The target is bacterial holo-[acyl-carrier-protein] synthase.

Target sequence: MIIAIGIDLIEISRIEEVFSRQGERFARRVFTDAEVEYCEARASRFASYAARFAAKEAAMKALGTGWADGIAWRDIEVVRDERGTPSLELRGRALARLAEVGASKAHLSLTHSNDLAMAQVILEA

Starting nanobody, numbered sequentially along the chain: DVQLVESGGGLVHPGGSLRLSCAASGRTSSIYAIGWFRQAPGKDREFVAAIDWSGTLIYYADSVQGRFTISRDNDKNSVYLQMNSLKPEDTAVYYCAARILRLSPEEPADYDYWGRGTQVTVSS

Predicted structure:
Amino acid sequence: MIIAIGIDLIEISRIEEVFSRQGERFARRVFTDAEVEYCEARASRFASYAARFAAKEAAMKALGTGWADGIAWRDIEVVRDERGTPSLELRGRALARLAEVGASKAHLSLTHSNDLAMAQVILEA
Amino acid sequence: DVQLVESGGGLVHPGGSLRLSCAASGRTSSIYAIGWFRQAPGKDREFVAAIDWSGTLIYYADSVQGRFTISRDNDKNSVYLQMNSLKPEDTAVYYCAARILRLSPEEPADYDYWGRGTQVTVSS
């Protein structure tokens, strides 16, 4: 049963601008070490970062959280399965919130084109 | 680039009011949100209030809730902080800052552009 849906669209150039101004501090606050390692290995590194940021935003929207609700960005991690397919791993307060809304699974889809990255998250019971 | 200019600071007695203005110019289309921060001598910058660029999401620090009001004028690319019932503890340099992404409203390091600040002094 579908519990909730979240979607986010972000300009890749916004992510690039924040990196240029905040540098490593932005990366450490938003992305896990594994996410940074993966994104830095990509030719399109800012597109990969933007897609992951959009995934975290979409997850927060699906969980029904505000930006002051104390869910850490790093508690919502984009991981890859054995086939290389992106998926979400939730921890901490994000995982607790998943259970609170009555969901047991979070599904993820990512895409990017030109200067846009998009993510959709579906919460399922 | 985004430029931010604060105005409206000054000296007031306890219980008085001031209205701060933050005028944004440059690439204002990249702004996600504006926040107000303050810094007293010898202290870290602390969050006061934030408003997103649409004007619908508004947040206040507990210490100013009910006394301060943040608002936005879309026509002038300006954000205002109405400060009522001022206390000596409100004495600080007040800065406006702009965020490009929907990061934490309360964390100064998440803000990308900063004004030079305006002094607010509350004393008898």

All structures and binding effects here were predicted; none were measured.

## Mutant 1: position 100

With I to F at position 100, predicted binding was weaker. In CDR3, I100 had rested against target R14, E17 and V18, with a backbone hydrogen bond to R14. F100 lost that bond and the V18 contact, suggesting that the ring fitted this helix surface poorly.

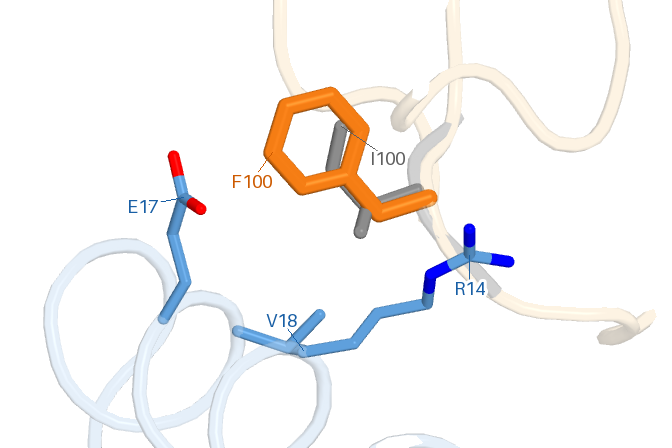
I to F at position 100, with the old side chain gray, the new one orange and target R14, E17 and V18 blue. Dashes in these pictures mark polar contacts in a single prediction; the text counts only contacts that most of the models share.

## Mutant 2: position 102

R to Y at position 102 was a predicted impairment. The new CDR3 tyrosine touched target E57, W67 and W73 but gave up arginine's salt bridge to E57. Aromatic contact apparently could not replace the charge pairing.

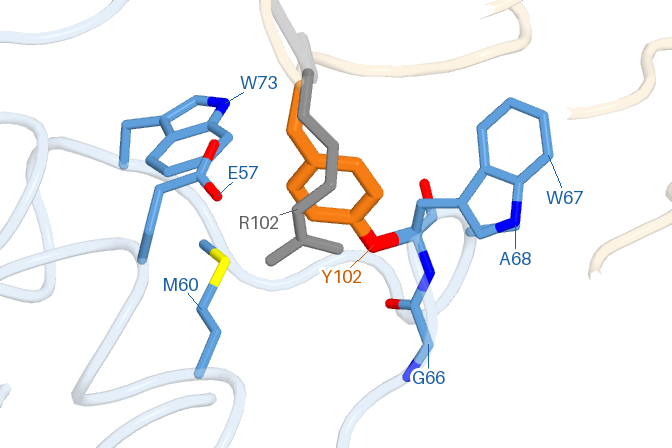
R to Y at position 102, near target E57, W67 and W73.

## Mutant 3: position 105

The mutant with P to L at position 105 lost predicted affinity. The CDR3 proline had lain against target W67, whereas leucine could not be placed reliably. Proline's rigid ring may have helped shape the loop.

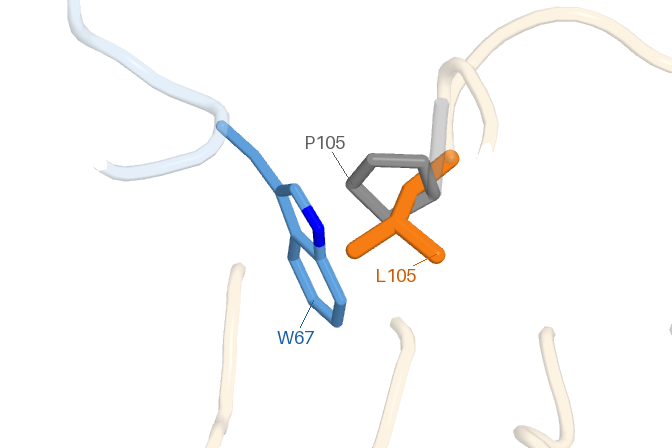
P to L at position 105, beside target W67.

## Mutant 4: position 99

R to Q at position 99 was modelled as tighter and became the parent. Both CDR3 residues only grazed target W67, but binder A33 and A50 now met that tryptophan and L103 gained a backbone hydrogen bond to it. Binder D110 lost its backbone bond to target Q22. The benefit was probably indirect, with the smaller, neutral glutamine letting the binder settle around W67.

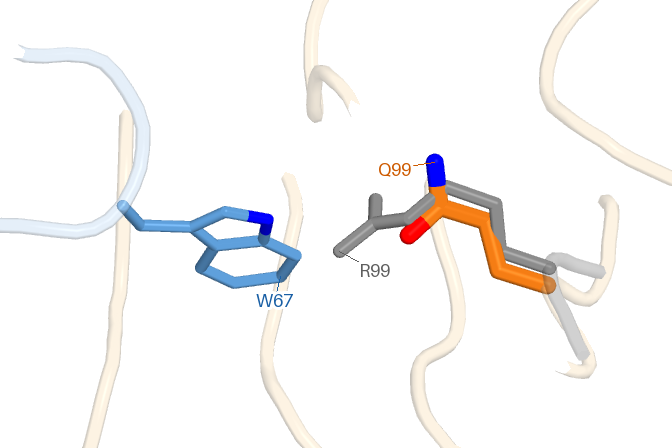
R to Q at position 99, beside target W67.

## Mutant 5: position 30

With S to W at position 30, computed binding appeared about the same, and the parent stayed. This CDR1 position traded a backbone hydrogen bond to target R14 for packing against S13, R14 and E17. Binder R102 picked up target M60 and W73, while binder I100 lost its backbone bond to R14. Gains and losses may have cancelled.

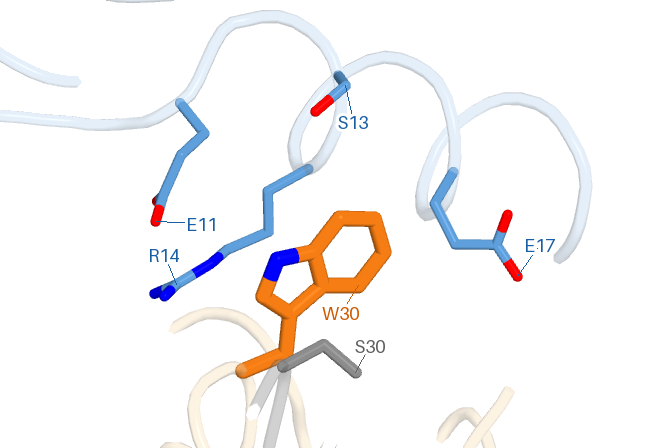
S to W at position 30, near target S13, R14 and E17.

## Mutant 6: position 101

L to S at position 101 was a large predicted impairment. The CDR3 leucine had nestled among target I10, R14, I15, V18, F26 and F53, while serine had no dependable placement. A small polar side chain probably left this mostly hydrophobic pocket unfilled.

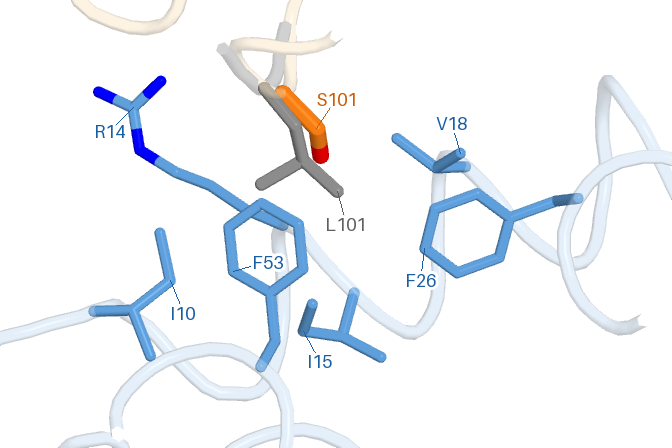
L to S at position 101, overlaid on the parent's pose among target I10, I15, V18, F26 and F53.

## Mutant 7: positions 57, 103 and 113

The mutant combining L to F at position 57, L to I at position 103 and Y to L at position 113 lost predicted affinity. In CDR2, F57 lost steady contact with target W67. In CDR3, I103 still touched target F26 and W73, but its backbone hydrogen bond moved from W67 to W73. Binder L113 lacked tyrosine's hydrogen bond to target E17 and only brushed R21. Any of these could have outweighed the contacts gained elsewhere with target R14 and R29.

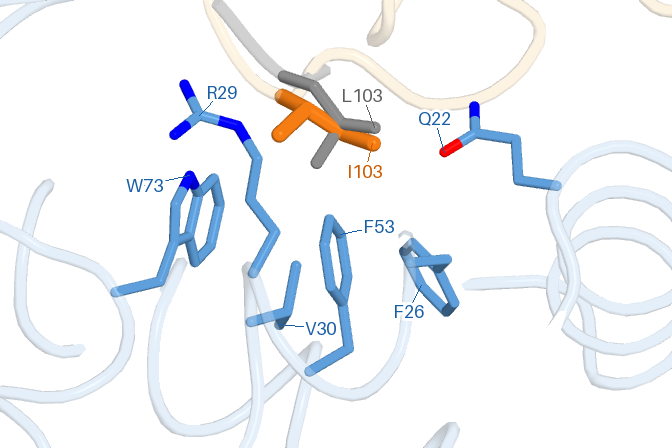
L to I at position 103, near target F26 and W73.

## Mutant 8: position 99

Q to A at position 99 was modelled as looser than the parent. Glutamine's faint contact with target W67 disappeared, while binder E107 gained a salt bridge to target R25. These changes did not readily explain the drop.

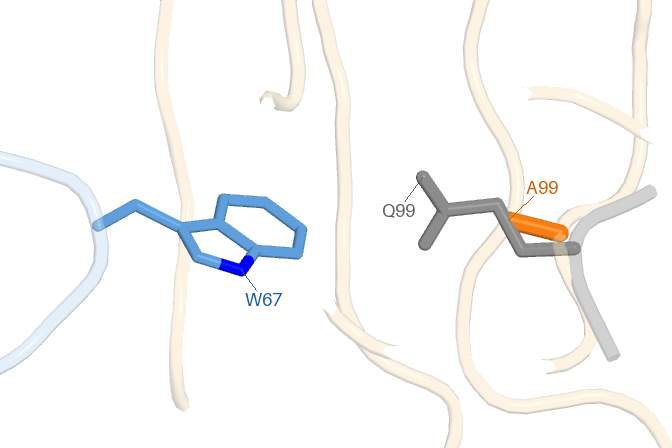
Q to A at position 99, beside target W67.

## Mutant 9: position 101

With L to V at position 101, predicted binding improved, and the substitution joined Q99 in the parent. Valine kept target R14, V18, F26 and F53 but no longer reached I10 or I15. Unlike serine, it preserved the hydrophobic character. It may have fitted more easily than leucine, though the contacts alone did not explain the gain.

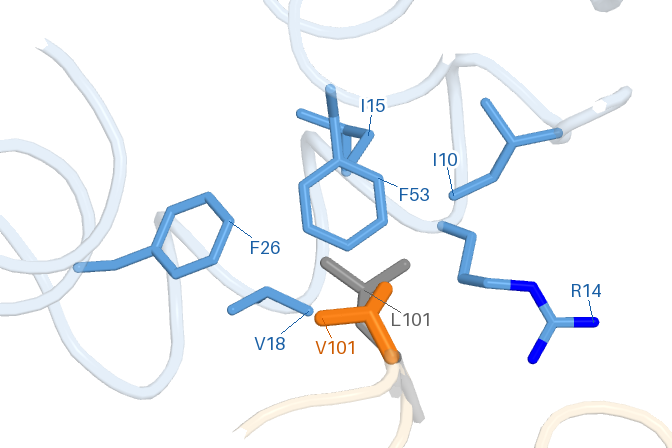
L to V at position 101, among target R14, V18, F26 and F53.

## Mutant 10: position 103

L to F at position 103 came out as a large computed impairment. Phenylalanine kept leucine's contacts and also reached target R29 and V30. However, binder V101 lost target R14, and binder A109 lost target R25. The bulkier ring may have pushed the rest of CDR3 out of position.

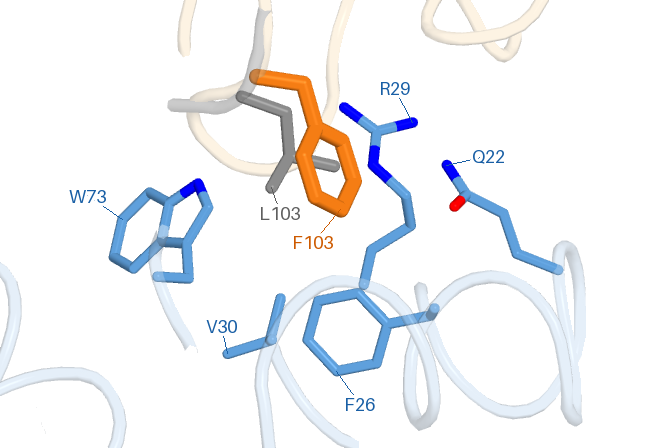
L to F at position 103, near target F26, R29, V30 and W73.

## Mutant 11: positions 30, 32 and 100

The mutant with S to W at position 30, Y to W at position 32 and I to L at position 100 gained predicted affinity and became the parent. Binder W30 covered target S13, R14 and E17, this time keeping the backbone hydrogen bond to R14. L100 preserved isoleucine's contacts, while W32 in CDR1 only skimmed target W67, where tyrosine had packed.

Binder Y59 and R102 gained contact with target W67 and W73, respectively. Binder R27 lost its salt bridge to target E17, and binder S29 and V101 lost contacts with R14. Since W30 alone had made little difference in an earlier parent, the benefit may have depended on context, and no single substitution could be credited.

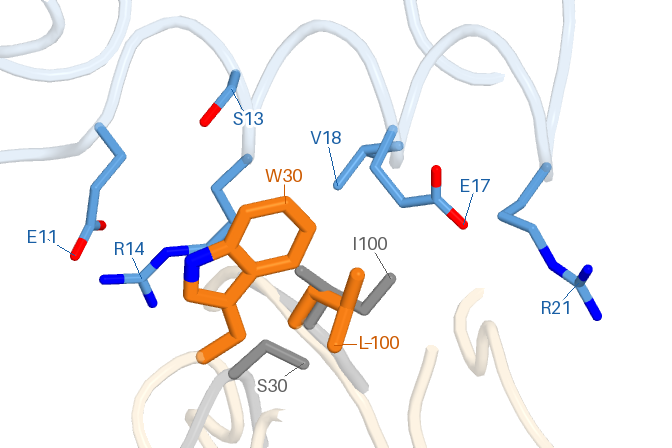
I to L at position 100 and S to W at position 30, near target S13, R14, E17 and V18.

## Mutant 12: position 103

L to N at position 103 was predicted to bind more loosely than the parent. Asparagine kept the backbone hydrogen bond to target W67 and added a hydrogen bond to R29, but lost the packing against F26 and W73. A polar amide seemed a poor match for those aromatic rings.

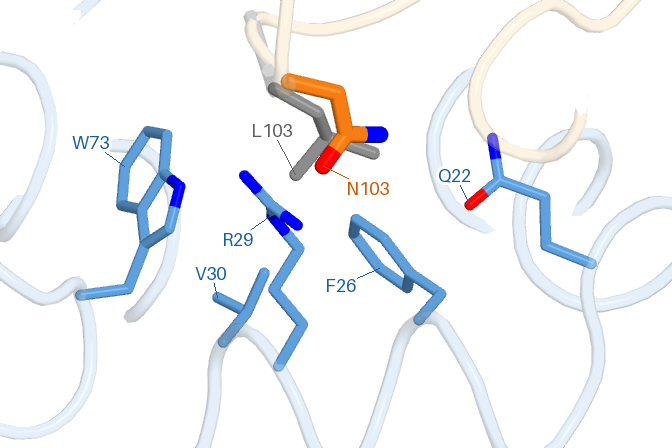
L to N at position 103, near target F26, R29 and W73.

## Mutant 13: positions 57, 59 and 113

With L to V at position 57, Y to H at position 59 and Y to E at position 113, modelled binding diminished. In CDR2, V57 still touched target W67, and H59 still lay against target W67 and A68 but lacked tyrosine's hydrogen bonds to their backbone. Binder E113 formed a salt bridge with target R21, yet put a negative charge beside E17, formerly a hydrogen bond partner. Binder D110 and D112 also lost backbone bonds. Both repulsion and lost bonds may have contributed.

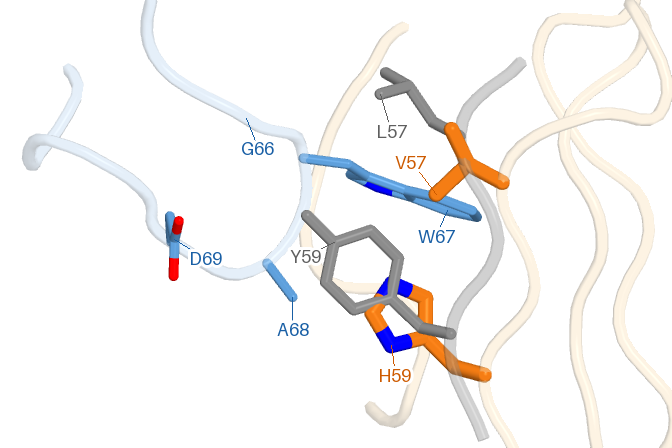
Y to H at position 59 and L to V at position 57, near target W67 and A68.

## Mutant 14: positions 57, 102 and 113

Together, L to V at position 57, R to I at position 102 and Y to H at position 113 were a large predicted impairment. I102 still touched target W67 and W73 but lost the E57 salt bridge, the M60 contact and the hydrogen bond to the G66 backbone. Binder V57 lost target W67, and H113 kept its bond to target E17 but lost R21. Removing arginine was a plausible contributor, given mutant 2, but was not isolated here.

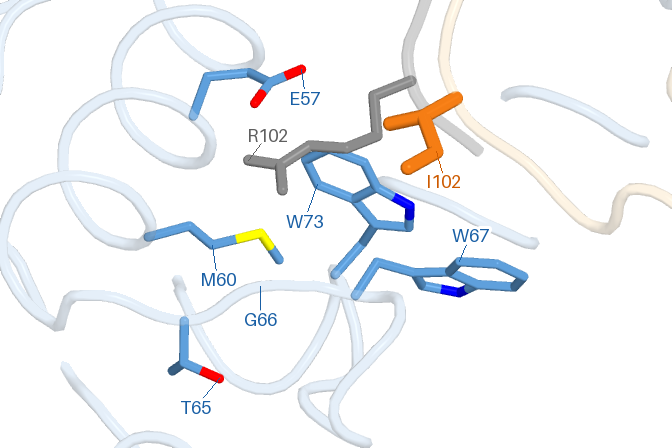
R to I at position 102, near target E57, M60, G66, W67 and W73.

## Mutant 15: positions 52, 105 and 110

The mutant with D to E at position 52, P to M at position 105 and D to N at position 110 lost computed affinity. In CDR2, E52 lost a marginal contact with target W67. M105 only grazed that ring, whereas proline had lain against it and target A68, and binder A33, A50 and L57 also lost W67. In CDR3, neutral N110 hydrogen-bonded to target Q22 and R25 but gave up the salt bridges to R25 and R29. Lost packing and lost charge pairing were both plausible causes.

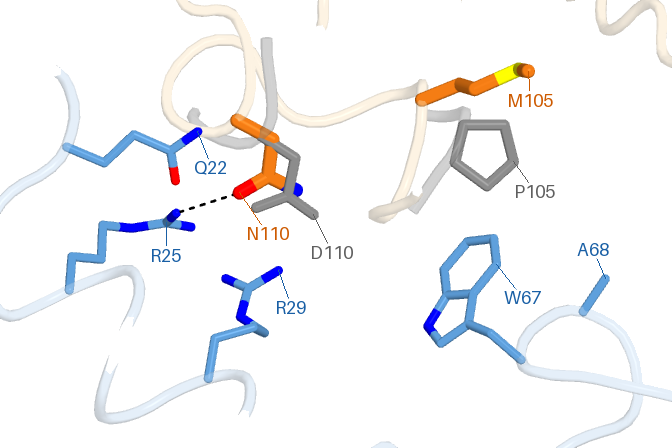
D to N at position 110 and P to M at position 105, near target R25, R29, W67 and A68.

## What the predictions favored

The best design was mutant 11, predicted to bind far better than the start, with a confidently modelled interface. It carried W30, W32, Q99, L100 and V101.

Final sequence: DVQLVESGGGLVHPGGSLRLSCAASGRTSWIWAIGWFRQAPGKDREFVAAIDWSGTLIYYADSVQGRFTISRDNDKNSVYLQMNSLKPEDTAVYYCAAQLVRLSPEEPADYDYWGRGTQVTVSS

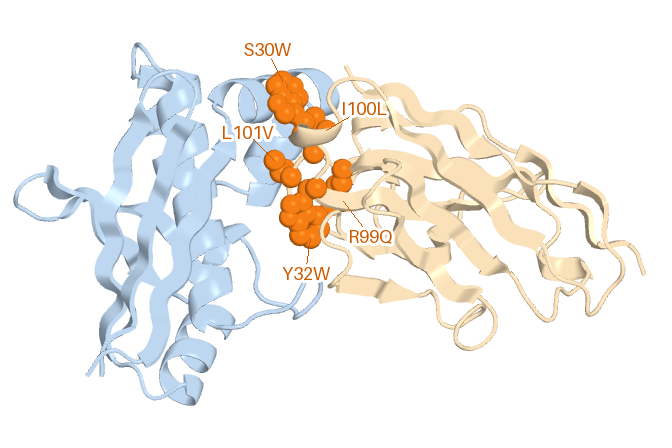
The final complex, with the target pale blue, the binder pale orange and side chains that differ from the start as orange spheres.

CDR3 carried most of the interface. The predictions favored moderately sized aliphatic side chains at its center: L100 along target R14, E17 and V18, V101 against target V18, F26 and F53, and L103 against target F26 and W73. Around these, they favored complementary charges, with R102 facing target E57 and D110 facing target R25 and R29.

Target W67 was best surrounded by binder A33, A50, L57, Y59 and P105, with glutamine preferred over arginine or alanine at 99. Binder W30 and Y113 covered the helix around target E17. Support for W30, L57, Y59, L100, D110 and Y113 came from combined substitutions and was less certain.

The predictions argued against phenylalanine at 100 or 103, small polar residues at 101 or 103, and replacing R102 or P105. Extra contact from a larger side chain did not reliably help when existing interactions were lost.